# Design review: a minibinder against a ChrR-like cupin

The site on this ChrR-like cupin domain-containing protein from Sphingomonadales posed a problem of mixed chemistry. Built mostly from loops, it placed nonpolar side chains among charged groups and exposed backbone. A binder had to cover the greasy parts without stranding polar atoms away from both water and a bonding partner.

Target sequence: MSAEDTPELAYDISQCVHRADLVPEALALWDGTALPGLVLRRLADGSLRSALATPAQGWQATSARADGALTQLFVLEGQVRIGKSLLGPCGFAVLPGDRPLDVEVLADSEWIVIVDAPVEGTSPEPVLHADCRAIDPFVPVIEGRRLDGFERRVLWLDPRSGADTRLLKVPPRFGGVGGGNWHPVEEEIFCIEGDIQPDDTRPMKAGSFLWNPARSIHGFNERTEGGCMLLEWHDGPWDLHLA

Starting minibinder, 73 residues: MTKEEKIKILKEAKSKELEDFVKFIKENIDKFDEISLVDKSFAELLQQILSGDMSAAFKYKKKIKEKLKELEK

The predicted pose of the binder on its target:
């Protein structure tokens, strides 16, 4: 290790939690509101980063946040109207707190919700996708190799920071060989469907959440038997480095 | 391409918003292939853009800004 080192890579600091093990609590997602839900991750200062929200039919709010944060919302189940758009399963929204829209839950729902801290620059326009499966996928290219059978969709990229949210489909019987990888930014992953073993110690299934801190080394012998669908999100421009 | 030609096309690309930036890259792919061959990570980002990866376009635009600063030194 040199005297002018960049921050060291770290092993075994990734964290995995499962929906079934979490304790319900009220989420303060938008100003003046409370939602039942399950916290997936808080930031070090205790503020909400990621959660599963479970609003009942008839719940209403505006998506306002005076602190300048924005929220991302991915529909796992149910139906919600946001502004004039109807979102069902795999629906997705980006809702800057200073550009609030009306939200009305039309059926008992479950959402992945993400709170993005304020970023310098003009807030983005709201993003609304009724069903992200309508977005044309692409095949990821990693270290010059196409990952045939994979389908990736970038649901949103914050043009101010480069942070993105992606939907990834992994084919059945994918079995990565070799060591791990790391990213210069934080990575959070929710298993929407199927199963994946990011490494031998952190099996995931539908309802599992993984947090990979920035520069954490993870993904040793990553594999899936049945395939999976993952929502992935970051706090800056994602890149993949093999260990 | 000459150094001056590289500077001109990089300045034009830099001035574009991200979606228009990607369109411009694709319309001028032969020139950006040449520009990107100097660096493995630069070339990989271009491959990712061509595959439809908008997140790679953000990083590529940053690389272009850095390359332009280097050329104008």
């Amino acid at each position: 290790m040199s005297a002018e080192d960049t921050p060291e890579l770290a092993y075994d600091i990734s964290q995995c939690v499962h929906r079934a093990d979490l304790v319900p609590e009220a989420l303060a997602l938008w100003d003046g509101t409370a939602l039942p839900g399950l916290v997936l991750r808080r930031l070090a200062d205790g503020s909400l980063r990621s959660a599963l929200a479970t609003p009942a039919q008839g719940w209403q709010a505006t998506s306002a946040r005076a602190d300048g944060a924005l929220t991302q919302l991915f529909v796992l189940e149910g139906q919600v109207r946001i502004g004039k758009s109807l979102l069902g399963p795999c629906g997705f929204a980006v809702l800057p707190g200073d550009r609030p829209l009306d939200v009305e839950v039309l059926a008992d729902s479950e959402w992945i919700v993400i709170v993005d801290a304020p970023v310098e620059g003009t807030s983005p326009e709201p993003v609304l996708h009724a069903d992200c499966r309508a977005i044309d996928p692409f095949v990821p290219v990693i270290e010059g190799r196409r990952l045939d059978g994979f389908e990736r969709r970038v649901l949103w990229l914050d043009p101010r920071s480069g942070a993105d949210t992606r939907l990834l489909k992994v084919p059945p019987r994918f079995g990565g060989v070799g060591g791990g990888n790391w990213h210069p930014v934080e990575e959070e992953i929710f298993c929407i469907e199927g199963d994946i073993q990011p490494d031998d110690t952190r099996p995931m299934k539908a309802g599992s959440f993984l947090w990979n801190p920035a520069r954490s080394i993870h993904g040793f012998n990553e594999r899936t038997e049945g395939g999976c669908m993952l929502l992935e999100w970051h706090d800056g421009p994602w890149d993949l480095h093999l260990a | 391409m000459t150094k001056e030609e590289k500077i001109k096309i990089l300045k034009e690309a830099k001035s574009k918003e991200l979606e228009d930036f990607v369109k411009f890259i694709k319309e001028n792919i032969d020139k950006f292939d040449e520009i990107s061959l100097v660096d493995k990570s630069f070339a990989e980002l271009l491959q990712q853009i061509l595959s439809g990866d908008m997140s790679a376009a953000f990083k590529y635009k940053k690389k272009i800004k850095e390359k332009l600063k280097e050329l104008e030194k």

The structures were computed, and every verdict on binding came from evaluating those models rather than from measurement.

At the start, Glu44 and Gln48 in the binder's helix 3 hydrogen-bonded to the backbone of target Glu143 and Val141, respectively. In the following loop, binder Asp53 rested against target Phe138. From helix 4, Ser55 hydrogen-bonded to target Asp164, Phe58 covered a patch around target Leu157 and Pro237, and Lys59 reached target Pro237, Trp238 and Asp239. Each trial made an edit to the baseline, meaning the best design up to that point, and was compared with it.

## 1. F58W

F58W, in helix 4, was predicted to boost binding. The phenylalanine had lain against target Leu157, Pro159, Ser161, Gly162 and Pro237. Tryptophan covered much the same surface and formed a hydrogen bond to the backbone of Pro159. Its indole combines a broad nonpolar face with an NH donor, which probably suited a patch offering both hydrophobic side chains and backbone carbonyls. The edit entered the baseline.

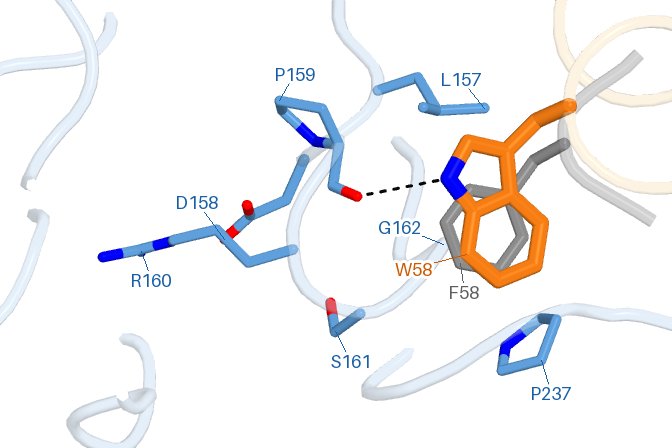
F58W beside target Leu157 to Gly162 and Pro237, with the old side chain in gray, the new one in orange and target residues in blue. Here and below, any dashes link polar atoms that lie close in one sampled model; a bond that most other predictions lack is treated as absent in the text.

## 2. D53S

The loop edit D53S was predicted to diminish binding sharply. Aspartate had leaned on target Phe138, whereas the serine variant could not be placed reliably on the target. The loss of charge, size or support for the loop's shape might have been responsible, but there were no trustworthy new contacts to examine. Asp53 stayed.

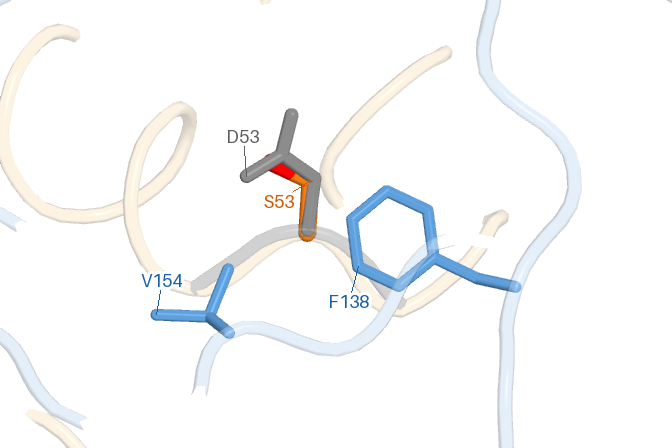
D53S, superimposed on the earlier design's pose, with target Phe138 and Val154.

## 3. G52F

G52F, one position earlier in the loop, also greatly diminished predicted binding. Glycine had only grazed target Phe138. Although a neighboring aromatic ring might have stacked there, modelling gave no dependable complex. The ring may have been too bulky, or the loop may have needed backbone angles that glycine adopts most easily.

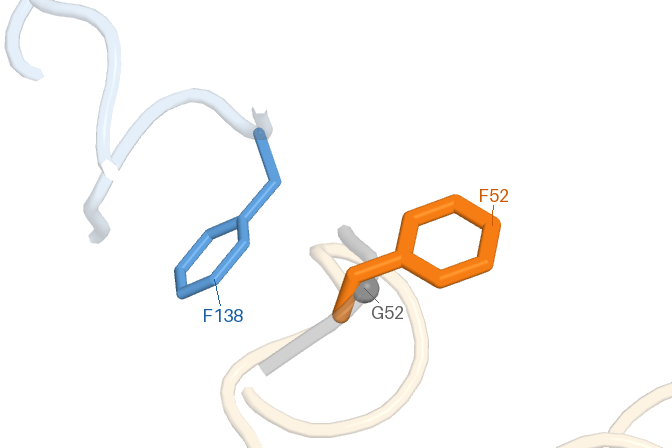
G52F next to target Phe138.

## 4. G52N

With G52N, binding was predicted to diminish, though less severely. Asparagine brushed target Phe138 just as glycine had and added no interaction. It tolerates glycine-like backbone angles better than most residues, so the order of glycine, asparagine and then phenylalanine was consistent with a constraint on loop shape. The baseline kept Gly52.

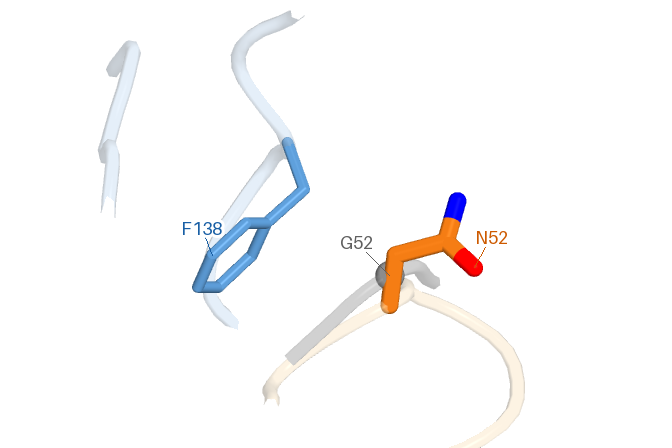
G52N with target Phe138.

## 5. K59L

A large boost in binding was predicted for K59L in helix 4. In the baseline, Lys59 had retained only its hydrogen bond to the backbone of target Trp238. Leucine gave that up and settled against target Pro237 and Asp239. Elsewhere, binder Ser55 fitted against target Asp164, and binder Lys63 formed a salt bridge with Asp239.

The likely benefit was a division of labor: a compact nonpolar residue covered the proline, while a lysine one helical turn away paired with the acid. Leu59 was carried forward alongside Trp58.

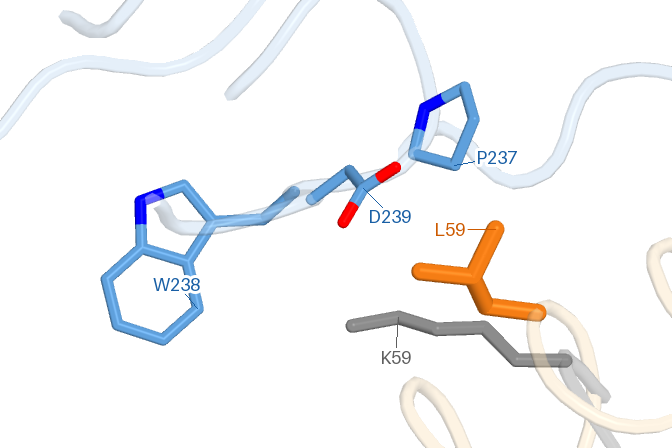
K59L with target Pro237, Trp238 and Asp239.

## 6. G52N

Repeated on the baseline containing Leu59, G52N was again predicted to diminish binding. Both glycine and asparagine made only glancing contact with target Phe138. The contacts did not explain the penalty, but its recurrence suggested a local preference that the change in helix 4 had not relieved.

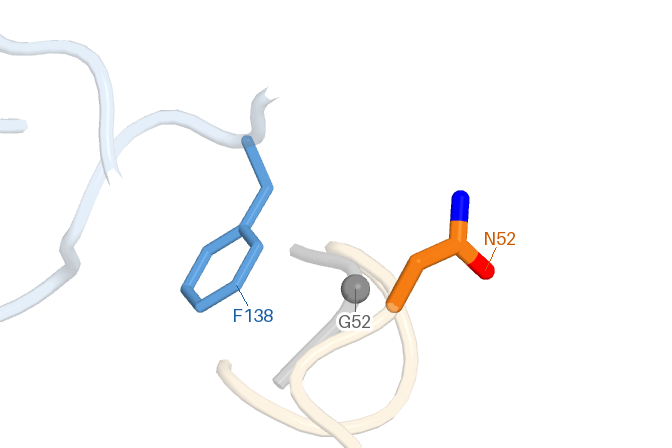
G52N alongside target Phe138.

## 7. W58E

W58E was predicted to diminish binding drastically. Tryptophan had covered target Leu157, Ser161, Gly162 and Pro237 while bonding to the Pro159 backbone. With glutamate, no reliable bound arrangement emerged. A carboxylate offers neither a flat hydrophobic face nor a hydrogen bond donor, and stripping it of water is costly, which plausibly made it a poor match for this patch.

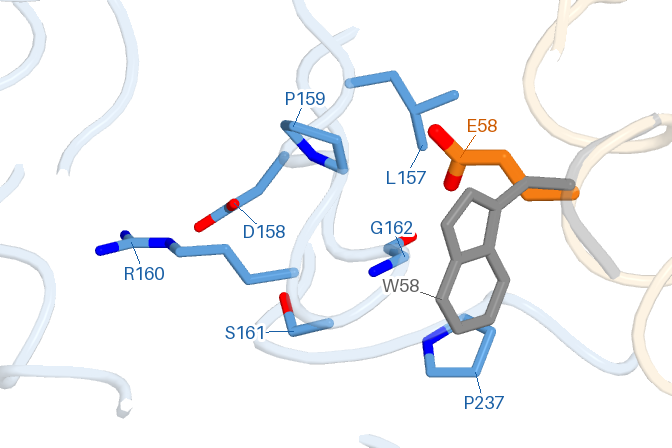
W58E, overlaid on the earlier design's pose, with target Leu157 to Gly162 and Pro237.

## 8. K16M

K16M left predicted binding essentially unchanged. At this binder loop position, neither lysine nor methionine consistently touched the target. Salt bridges appeared elsewhere, between binder Lys40 and target Glu143 and between binder Asp53 and target Arg166, but brought no net advantage. The edit was not kept.

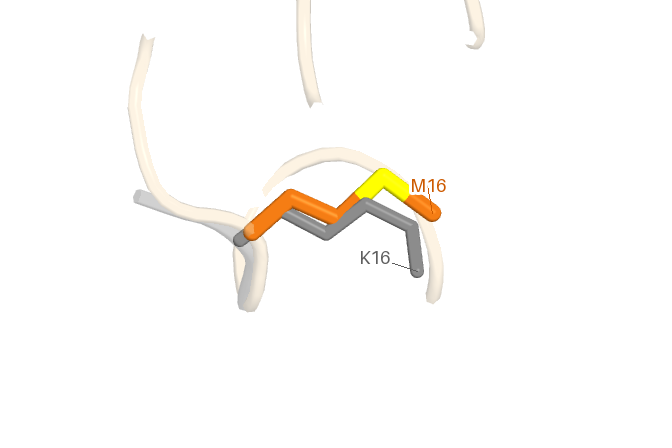
K16M, with no target residue near enough to be drawn.

## 9. S51D

Predicted binding diminished steeply with S51D, at the end of helix 3. Serine had lightly touched target Phe138, Val139 and Val141. Aspartate skimmed Phe138, Val139 and Arg146, and the salt bridge from binder Lys63 to target Asp239 disappeared. Placing a charge beside nonpolar side chains and backbone carbonyls may have disturbed how the binder sat. Ser51 remained.

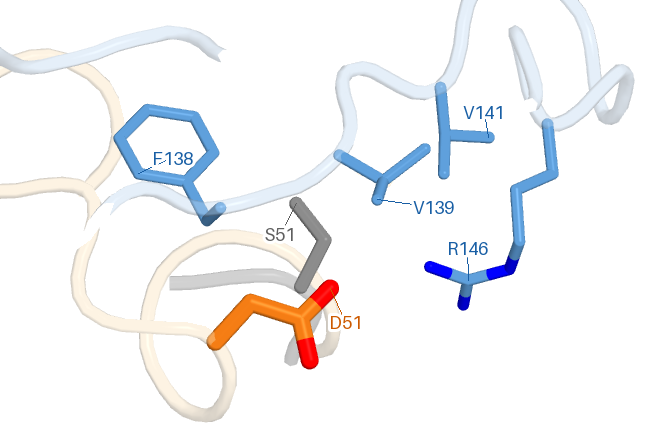
S51D among target Phe138, Val139, Val141 and Arg146.

## 10. L59Q

L59Q was predicted to diminish binding and was set aside. Leucine had contacted target Pro237 and Asp239, but glutamine held only Pro237, and binder Lys63 lost its salt bridge with Asp239. Like lysine, glutamine is flexible and has a polar tip. Both fared worse than leucine, suggesting that a branched hydrocarbon seated this part of helix 4 better.

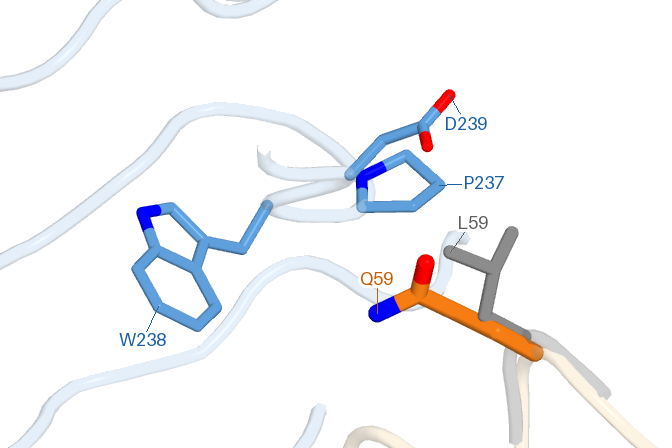
L59Q beside target Pro237, Trp238 and Asp239.

## 11. E44W

No appreciable change in binding was predicted for E44W in helix 3. Glutamate, by then in only faint contact with target Glu143, gave way to a tryptophan lying against target Leu240. Binder Gln47 gained a hydrogen bond to the backbone of target Gly144, and binder Asp53 paired with target Arg166. The extra contacts did not translate into an advantage, so the baseline retained Glu44.

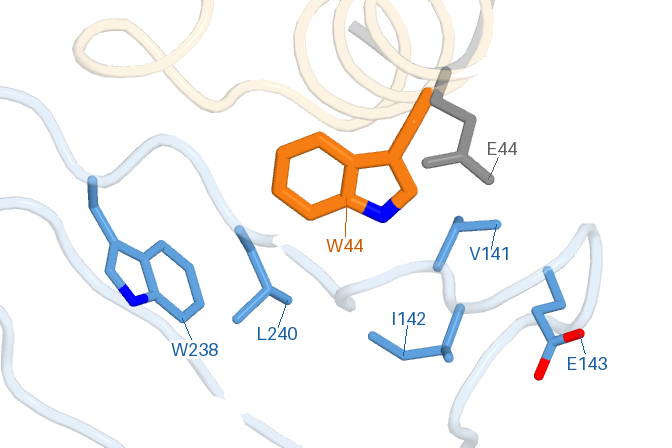
E44W with target Val141, Ile142, Glu143, Trp238 and Leu240.

## 12. D53Q

D53Q strongly diminished predicted binding. Glutamine preserved the loop's contact with target Phe138 and added hydrogen bonds to target Arg152 and Asp164, but the bridge between binder Lys63 and target Asp239 was lost.

Both serine and glutamine removed the negative charge at this position, and both fared badly. Aspartate may therefore have complemented the nearby target arginines or stabilized the binder's loop in a way that neutral replacements could not.

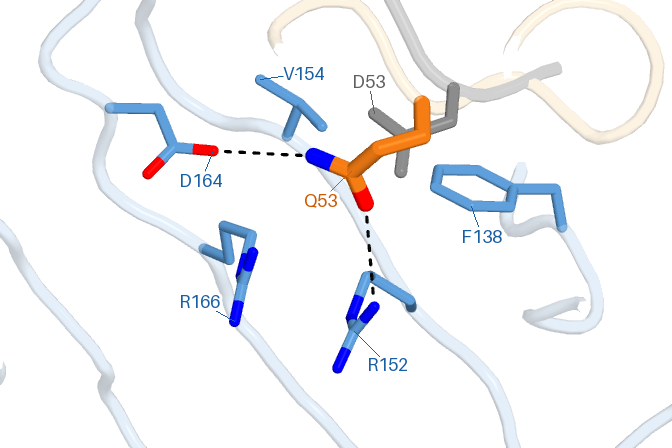
D53Q among target Phe138, Arg152, Val154, Asp164 and Arg166.

## 13. Q48N

Shortening a helix 3 side chain through Q48N was predicted to boost binding. Gln48, despite its hydrogen bond in the starting design, only brushed target Val141 in the baseline. Asparagine nestled against Val141 and hydrogen-bonded to its backbone. Binder Glu44 also gained contact with Val141 and a bond to the backbone of target Gly144, while binder Ser51 bonded to the backbone of target Val139.

The same amide on a shorter stem apparently let the helix fit more closely along this target loop. Asn48 joined Trp58 and Leu59 in the baseline.

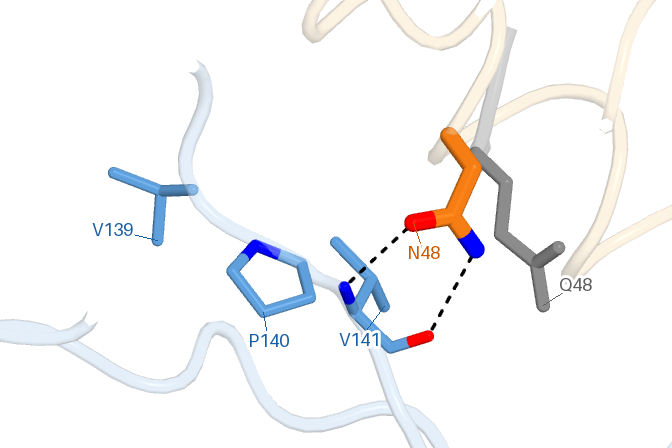
Q48N with target Val139, Pro140 and Val141.

## 14. S51D

On the baseline containing Asn48, S51D was once more predicted to diminish binding greatly. Serine's hydrogen bond to the backbone of target Val139 was exchanged for a salt bridge with target Arg146. Even with a charged partner, aspartate did not make up for the serine. Together, the two trials of this edit suggested that a small, neutral hydroxyl suited the close approach to the target backbone.

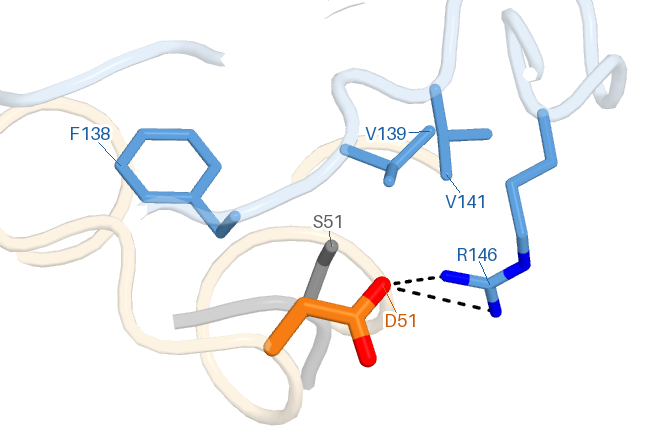
S51D near target Phe138, Val139, Val141 and Arg146.

## 15. L37K

Predicted binding held about level with L37K in helix 2. Neither leucine nor lysine made lasting contact with the target, which probably explained why so large a chemical change mattered so little. The edit was not adopted.

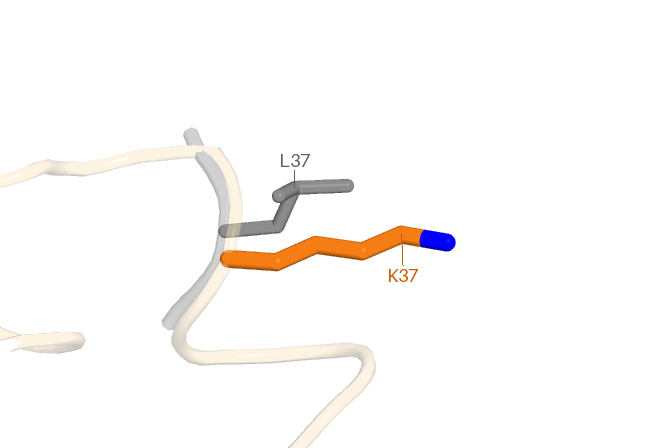
L37K, with no target residue within drawing distance.

## 16. M54K

M54K, in helix 4, was predicted neither to boost nor to diminish binding noticeably. Methionine had just reached target Leu157, while lysine lay against both Val154 and Leu157. Its hydrocarbon stem could supply nonpolar contact, perhaps offset by the cost of bringing a charge near those residues. Met54 stayed in the baseline.

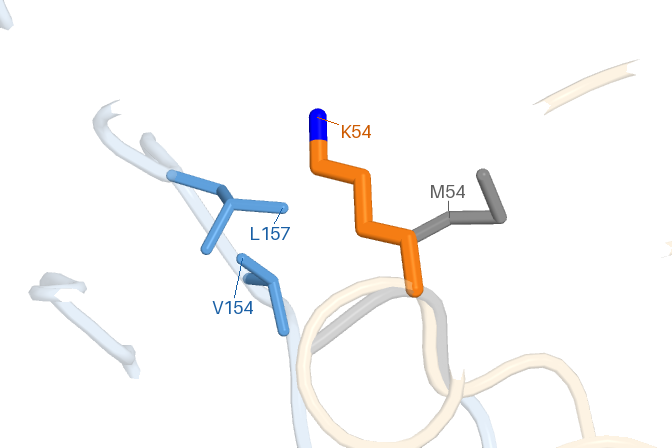
M54K beside target Val154 and Leu157.

## 17. W58T

W58T was predicted to diminish binding by a wide margin. Threonine retained only a fleeting touch on target Leu157, losing tryptophan's coverage of Ser161, Gly162 and Pro237 and its bond to the Pro159 backbone. Because this neutral residue fared poorly, as glutamate had, the position appeared to depend on a broad ring that could span the patch.

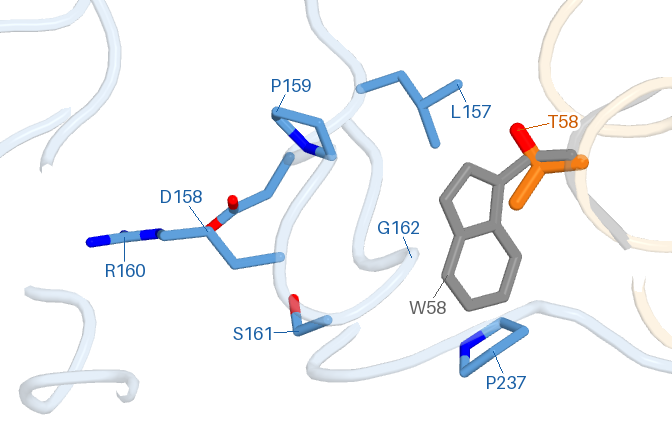
W58T with target Leu157 to Gly162 and Pro237.

## The final design

The best design overall was the baseline established in trial 13, F58W+K59L+Q48N. Together these edits were predicted to boost binding greatly over the starting design, and the interface was modelled with confidence.

Final sequence: MTKEEKIKILKEAKSKELEDFVKFIKENIDKFDEISLVDKSFAELLQNILSGDMSAAWLYKKKIKEKLKELEK

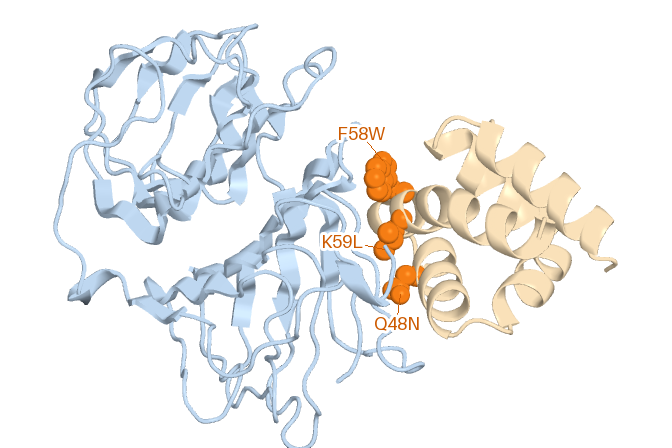
The whole final complex, with the target in pale blue, the binder in pale orange and the side chains changed by F58W+K59L+Q48N as orange spheres.

## What this target wants from a binder

On helix 4, the predictions favored a large aromatic residue at binder position 58. Tryptophan did best, covering the target's Leu157 and Pro237 patch and bonding to the Pro159 backbone. At position 59 they favored leucine over lysine or glutamine. In the final model it lay against target Asp239, whose charge was met by binder Lys63. Binder Ser55 bonded to target Asp164, although neither it nor Lys63 was tested by an edit.

Along helix 3, the predictions favored short, neutral polar side chains that engaged the target's backbone: Asn48 for target Val141 and Ser51 for target Val139. Binder Glu44 and Gln47 extended the contact along that target loop, though position 44 had tolerated tryptophan on an earlier baseline. The binder's connecting loop did best with Gly52 and with Asp53 against target Phe138. The edits tried at binder positions 16, 37 and 54 made little difference.

The changes to avoid, according to the predictions, were a small or acidic residue at binder position 58, a flexible polar one at 59, aspartate at 51, a side chain at 52 and loss of the aspartate at 53. An added salt bridge or hydrogen bond did not by itself ensure better predicted binding. The models favored nonpolar coverage of the target's hydrophobic patch, combined with polar groups of a length that fitted its exposed backbone.